The starting design was a 93-residue helical minibinder that lay with its first two helices against a bacterial DUF1330 domain-containing protein.

Target: MNKQNLSRRQFLGSSSAAGLAIASGLGVTQSANAHVVEINAISPTQEQLQEFLALPEQPVVMVNLLKFKADGGAAEYAKYSAGVGPLLEKVGARIIFSSTTAMCFLGNGDWDAIALVEYPRPAALLQMSSSPEYQAIAGFRQDGLAGQINYAVWQNA

Starting binder: SEEERDETIRLNQKKFSAIFMELVAKSEDLKLMVRILKVLKSSSEAMAKHYKNKEEMAKEFSETIDEVNELLAEVKAALAGEDGDEGEEEEEE

The two are predicted to dock like this:
């Protein structure tokens, strides 16, 4: 089989595999896990991406916990938000909940915003995020965020 | 149409392709391989269409599409062998 040829492409196990929802291109660092949940991740690991692609082909909700950079991050992210709506529609996704954090009531999370986006299938997220139109605005997301956590979740009843 | 933005997008797509090819190389699940390759094919076709007037970029994306099509054919043939089906394969252009 062609496994050897495939593995000779740019080695992805390294930090460059980290782009945003994969297509950020440069995602930045994957901090070493030291005793806490990683909250500054910019992109999935290779293992997370493989697991995501292996999910059943059914609607999935992506939970976005967002932390903005202190110096203009919210404004920069807003440029991304202005451009992403039509791209979500193109793949059949929709924002089902969008919010701004009022306060952390319990625990120690420090998130500025929480948004829920439903995609018709897991692959739709990757098809959107790898499109040229999305990549033209992906820098605004990356430049606006200090950190994020994304969950793929199933919506119950 | 800023050249720096185009170069960033080109590099991002190369990284995307490399990630997906490595996932295919490590997978033992033929159906998962097809899903991965279909996403990469769709992405590369969208790039080639978007940059059809950028000759060097369009050529790079076309080369990726050709490579993905060859791999898809191999994986789909292997799938057909596992299921006992022969020769019947729908491929998207």
């Amino acid at each position: 089989m062609n496994k050897q040829n495939l593995s000779r492409r740019q080695f992805l196990g390294s930090s460059s595999a980290a782009g945003l929802a994969i297509a950020s291109g440069l995602g930045v660092t994957q901090s070493a896990n030291a005793h806490v949940v990683e909250i500054n991740a910019i992109s999935p690991t290779q293992e997370q991406l493989q697991e995501f692609l292996a999910l059943p082909e059914q609607p999935v909700v992506m939970v976005n916990l967002l932390k903005f950079k202190a110096d203009g991050g919210a404004a920069e992210y807003a440029k991304y938000s202005a451009g992403v709506g039509p791209l979500l529609e193109k793949v059949g996704a929709r924002i089902i909940f969008s919010s701004t954090t009022a306060m952390c009531f319990l625990g120690n999370g420090d998130w500025d915003a929480i948004a829920l986006v439903e995609y018709p299938r897991p692959a739709a997220l990757l098809q959107m995020s790898s499109s040229p139109e999305y990549q033209a605005i992906a820098g605004f997301r990356q430049d606006g965020l200090a950190g994020q956590i994304n969950y793929a979740v199933w919506q119950n009843a | 149409s800023e050249e720096e933005r185009d170069e960033t997008i080109r590099l991002n797509q190369k990284k995307f392709s490399a990630i997906f090819m490595e996932l295919v190389a490590k997978s033992e699940d033929l159906k998962l391989m097809v899903r991965i390759l279909k996403v990469l094919k769709s992405s590369s076709e969208a790039m080639a269409k978007h940059y059809k007037n950028k000759e060097e970029m369009a050529k790079e994306f076309s080369e990726t599409i050709d490579e993905v099509n060859e791999l898809l054919a191999e994986v789909k043939a292997a799938l057909a062998g596992e299921d006992g089906d022969e020769g019947e394969e729908e491929e998207e252009e």

The structures here are computed, and every effect on binding is a prediction rather than a measurement.

On helix 1, binder Phe20 and Leu23 covered the target around Leu49, Phe16 reached target Ile22 and Ser130, and Ile9 met target Gln135. On helix 2, Leu32 rested on target Leu53 and Ala54, while Arg35 formed a salt bridge with target Glu57 and hydrogen-bonded to the nearby backbone. Binder Ser43 hydrogen-bonded to target Ser130, and Met47 and His50 lay against target Pro132.

The first mutant combined Asn12 to Lys, Lys14 to Ser, Phe16 to Leu and Glu74 to Gly, and its predicted binding was weaker than the start's. Leu16 only grazed target Ser130, where the larger ring had also reached Ile22, and the binder moved. Lost nonpolar surface is a plausible cause, though the replacements cannot be separated.

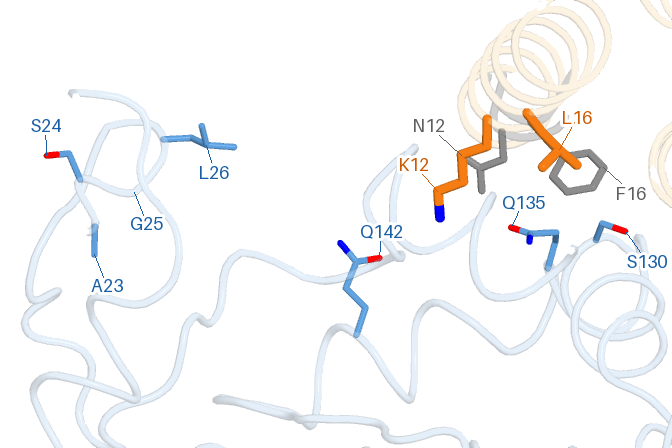
Asn12 to Lys and Phe16 to Leu near target Ser130, Gln135 and Gln142, with old side chains gray, new ones orange and target residues blue. Throughout, dashed lines are the polar contacts of just the one model drawn; the text counts only contacts that most of the models share.

Ser43 to Asn, alone, underperformed in silico. Asn kept the hydrogen bond to the backbone of target Ser130 but lost serine's additional bond to that residue. The binder also shifted, suggesting that the longer amide fitted less well.

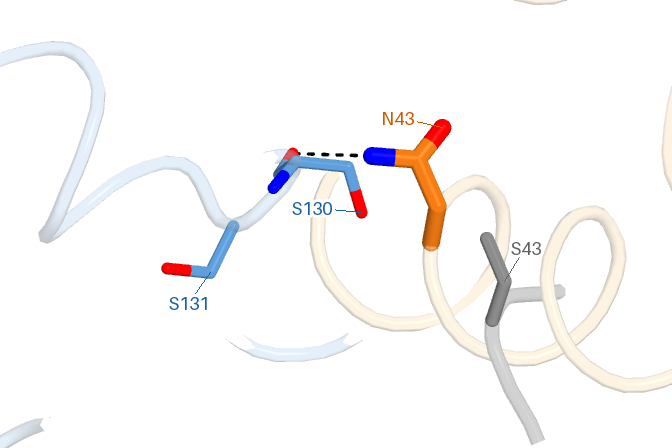
Ser43 to Asn beside target Ser130 and Ser131.

Lys26 to Thr, Met47 to Gln, His50 to Phe and Glu74 to Met were together predicted to weaken binding. Gln47 and Phe50 still met target Pro132, and Thr26 gave up only a faint touch on target Gln46. The contacts offered no clear explanation.

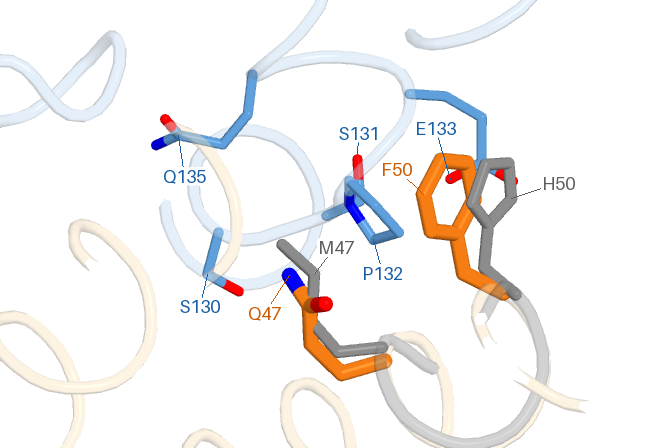
Met47 to Gln and His50 to Phe around target Pro132.

Met47 to Tyr left predicted binding about unchanged, so the start remained the best design so far. Tyr extended the contact from target Pro132 to Ser130 and Ser131 and hydrogen-bonded to the Ser130 backbone, but the binder repositioned with no net gain.

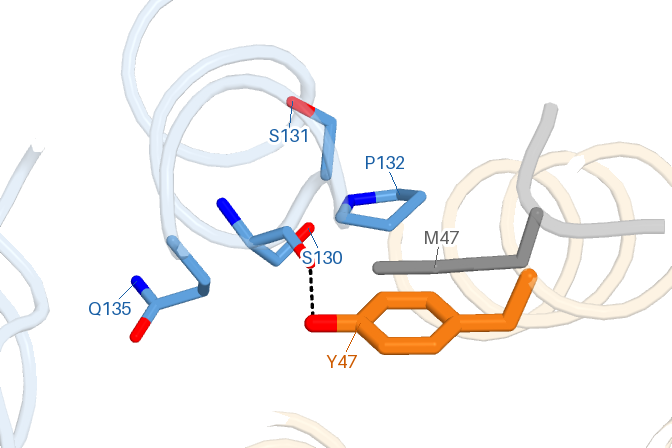
Met47 to Tyr beside target Ser130, Ser131 and Pro132.

Combining Leu23 to Met, Met47 to Tyr and Tyr51 to Phe outperformed the start in silico, and all three were carried forward. Met23 covered target Gln46, Leu49 and Gln50, as Leu had. Tyr47 again bonded to the target Ser130 backbone, while binder Ser43 lost its bond there, and Phe51 made no lasting contact. Since Tyr47 alone had been neutral, the gain presumably needed at least one of its companions.

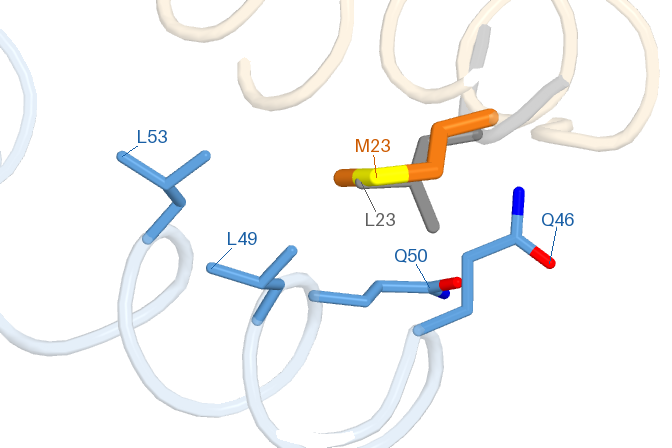
Leu23 to Met among target Gln46, Leu49, Gln50 and Leu53.

Predicted binding was weaker with Arg5 to Gln, Leu32 to Phe and Ala46 to Met. Yet Gln5 gained a hydrogen bond to the target Ala136 backbone, Phe32 kept leucine's partners, and Met46 added target Ser131. The contacts did not account for the loss, although the larger side chains may have crowded the interface.

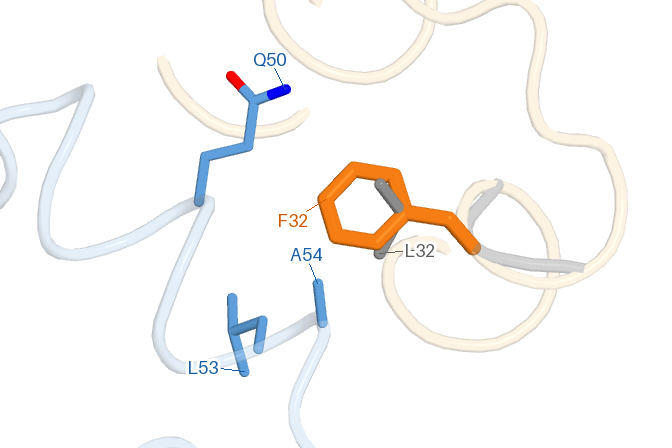
Leu32 to Phe by target Gln50, Leu53 and Ala54, with the old binder laid onto the new pose.

A mutant carrying Phe16 to Met, Arg35 to Lys, Ala46 to Ile and Tyr47 to Met underperformed badly in silico. It could not be placed reliably on the target, so its contacts were unknown. Lys keeps the charge but lacks the branched guanidinium group with which Arg35 had engaged both target Glu57 and the backbone from Leu53 to Leu55, one possible cause among several.

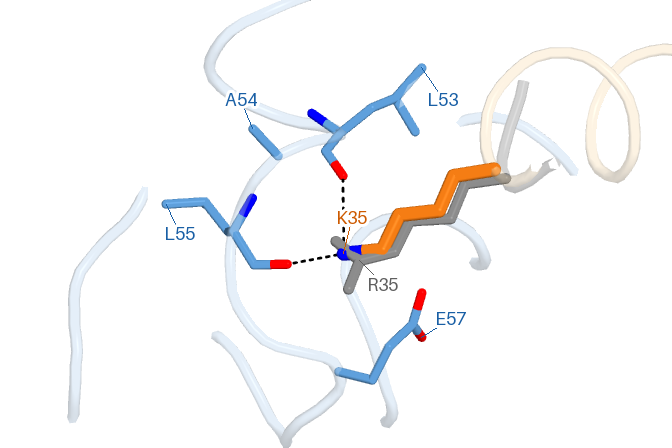
Arg35 to Lys near target Leu53, Ala54, Leu55 and Glu57.

Leu32 to Gln, Arg35 to Met and Ser42 to Glu were predicted to weaken binding greatly. Met35 lay against target Glu57 and Ala123 without the salt bridge or backbone bonds. Gln32 traded nonpolar contact with target Leu53 and Ala54 for a hydrogen bond to the Gln50 backbone. Both positions seemed to have lost the chemistry that matched their surroundings.

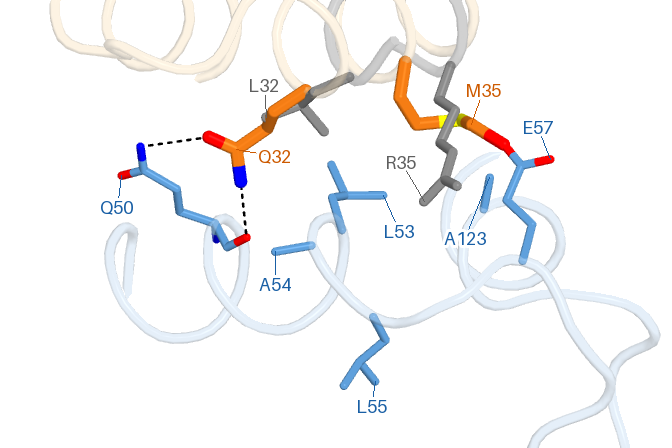
Arg35 to Met and Leu32 to Gln along target Gln50, Leu53, Ala54 and Glu57.

With Phe16 to Leu, Ile19 to Leu, Phe20 to Lys and Ile36 to Glu, predicted binding was far weaker, and no dependable complex emerged. Binder Phe20 and Ile36 had only brushed the target's leucines, but charges beside that greasy surface would probably be costly and might also disturb the binder's fold.

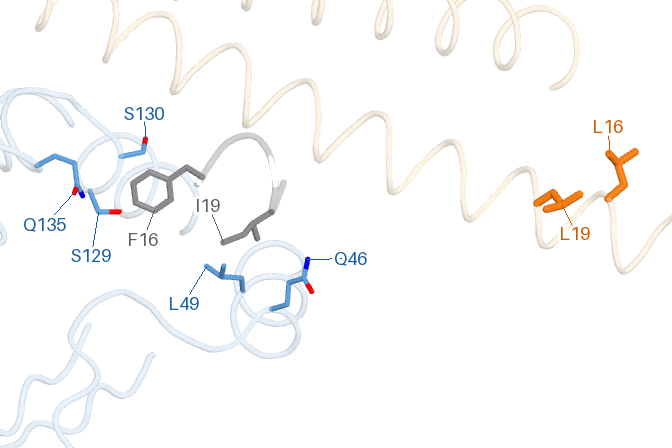
Phe16 to Leu and Ile19 to Leu near target Gln46, Leu49 and Ser130, with the mutant laid onto the earlier pose.

Glu67 to Ser made little difference in silico and was not kept. Neither side chain, out on helix 3, engaged the target.

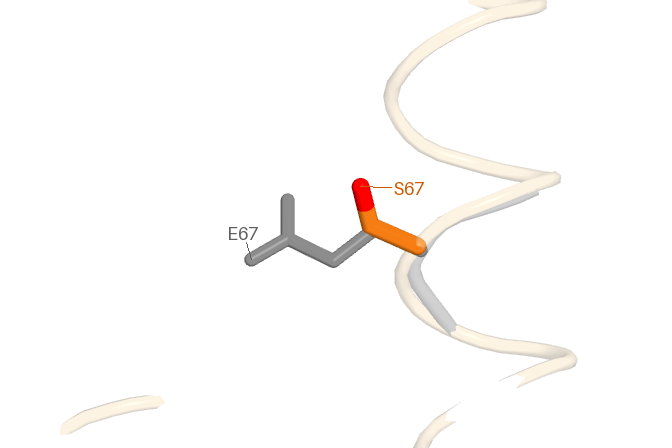
Glu67 to Ser, with the old binder laid onto the new pose and no target residue close enough to draw.

Next came Arg5 to Gln, Glu22 to Lys, Arg35 to Ile and Ser43 to Asn, which underperformed in silico. Ile35 still touched target Glu57 but could supply neither a charge nor side-chain hydrogen bonds. Lys22 settled against target Gln46 and Asn43 added a bond to the target Ser130 backbone, apparently without compensating.

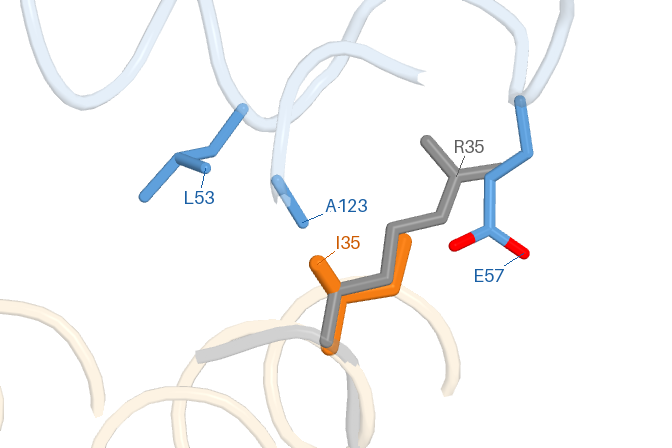
Arg35 to Ile near target Leu53, Glu57 and Ala123, with the old binder laid onto the new pose.

Predicted binding became much weaker with Leu32 to Val, Ile36 to Lys and Val39 to Ser, and the binder's placement was uncertain. Leu32 had covered target Leu53 and Ala54, and Val39 target Ala123 and Leu126. Making this stripe of helix 2 smaller and more polar likely spoiled its hydrophobic fit.

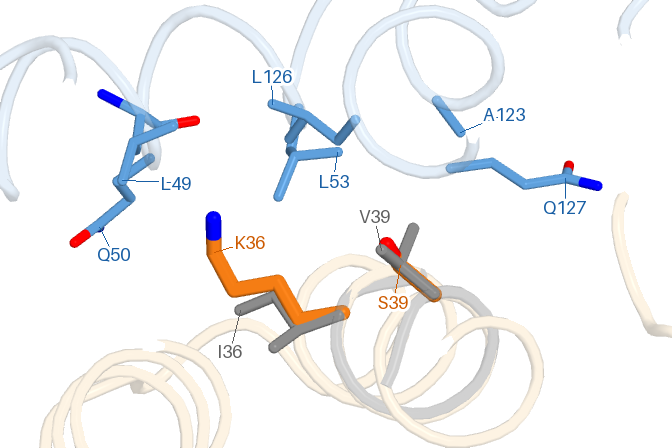
Val39 to Ser and Ile36 to Lys near target Leu53, Ala123 and Leu126, with the mutant laid onto the earlier pose.

Arg35 to Trp, by itself, was predicted to weaken binding severely, leaving no trustworthy complex to inspect. This isolated the importance of position 35. A bulky, neutral indole presumably could not stand in for arginine's salt bridge and backbone bonds.

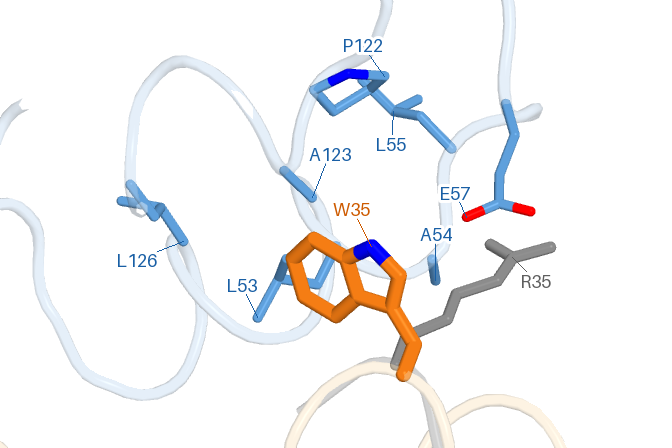
Arg35 to Trp near target Leu53, Leu55, Glu57 and Ala123, with the mutant laid onto the earlier pose.

Gln13 to Gly outperformed the best design so far in silico and was adopted. Neither residue made lasting contact with the target, and binder Ile9 actually lost contact with target Gln135. The contacts did not explain the gain, and glycine usually destabilizes helices.

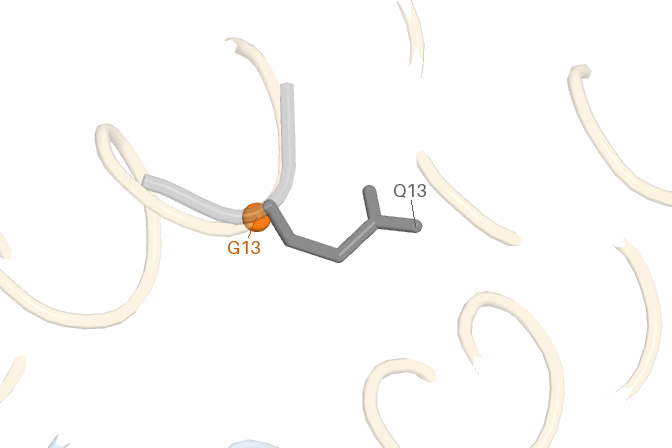
Gln13 to Gly, with no target residue close enough to draw.

For Phe16 to Thr, Glu22 to Gln, Met23 to Trp and Ala46 to Phe, predicted binding was far weaker. Thr16 retained only a trace of the ring's contact with target Ser130, and Gln22 let go of target Gln46. Trp23 and Phe46 each touched more of the target, but the binder shifted and its Tyr47 lost the bond to the target Ser130 backbone. Bulk may have been removed where it helped and added where it did not fit.

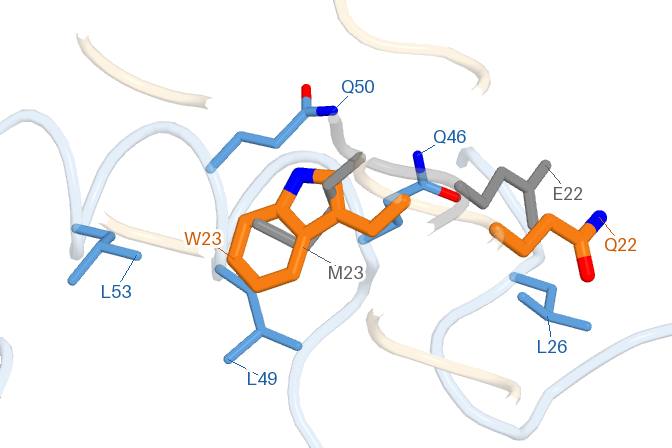
Met23 to Trp and Glu22 to Gln beside target Gln46, Leu49 and Gln50.

Thr8 to Lys, Phe16 to Trp, Ile19 to Thr and His50 to Phe were predicted to strengthen binding, and this mutant became the best design so far. Trp16 bridged target Leu49, Ser129 and Ser130, and binder Phe20 now rested on target Leu126 and Ser130. Thr19 only skimmed the target, Lys8 stayed clear, and Phe50 kept the contact with target Pro132. The larger ring at 16 is an appealing explanation, but it was not tested alone.

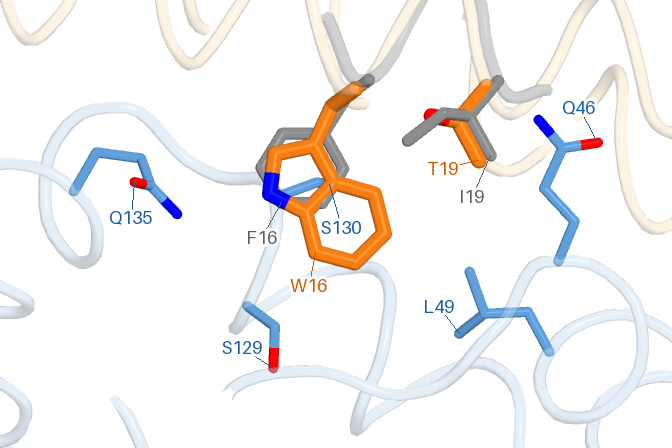
Phe16 to Trp and Ile19 to Thr near target Gln46, Leu49, Ser129 and Ser130.

Asn12 to Glu, Lys14 to Ala and Glu22 to Ser performed about the same in silico and were not retained. Glu12 still touched target Gln135 but lost the hydrogen bond, while Ser22 kept a bond to target Gln46. These peripheral positions appeared tolerant.

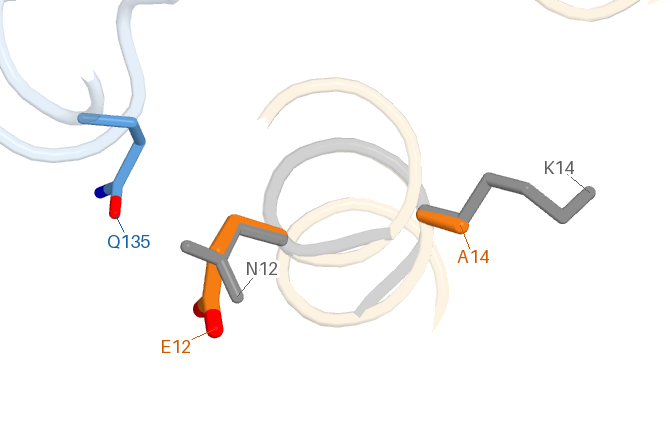
Asn12 to Glu and Lys14 to Ala, with target Gln135 drawn and the old binder laid onto the new pose.

Phe20 to Val, Leu32 to Asn and Phe50 to Met underperformed by a wide margin in silico. Val20 no longer reached target Leu126 or Ser130, and Asn32 put a polar amide against target Leu53 and Ala54, while Met50 stayed on target Pro132. The binder moved, and its Arg35 and Ser43 lost hydrogen bonds, suggesting that the hydrophobic contacts had helped hold the polar ones in position.

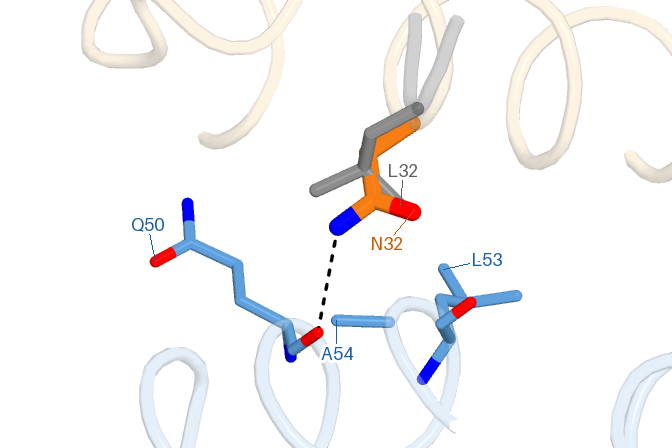
Leu32 to Asn beside target Gln50, Leu53 and Ala54.

The overall best design carried Thr8 to Lys, Gln13 to Gly, Phe16 to Trp, Ile19 to Thr, Leu23 to Met, Met47 to Tyr, His50 to Phe and Tyr51 to Phe. Its predicted binding was far stronger than the start's, and its interface was modelled with confidence.

Final binder: SEEERDEKIRLNGKKWSATFMEMVAKSEDLKLMVRILKVLKSSSEAYAKFFKNKEEMAKEFSETIDEVNELLAEVKAALAGEDGDEGEEEEEE

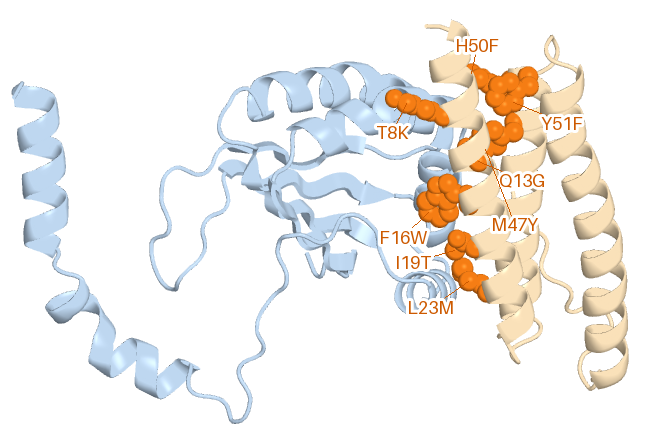
The whole final complex, with the target pale blue, the binder pale orange and side chains that differ from the start as orange spheres.

For this target, the predictions favor arginine at binder position 35, paired with target Glu57 and the adjacent backbone. Every mutant that replaced it fared worse. They also favor a hydrophobic face over target Leu49, Leu53, Ala54, Ala123 and Leu126, built from large aromatics at binder 16 and 20, Met23, Leu32 and Val39, though that evidence came mostly from combined replacements. Around target Ser130 to Pro132, they favor a small hydrogen-bonding Ser43 and a compact Ala46, with Tyr47 and Phe50 present in the best combination. The things to avoid appear to be charged or polar side chains at binder 20, 32, 36 and 39, smaller ones at 16 and 20, and extra bulk at 43 and 46.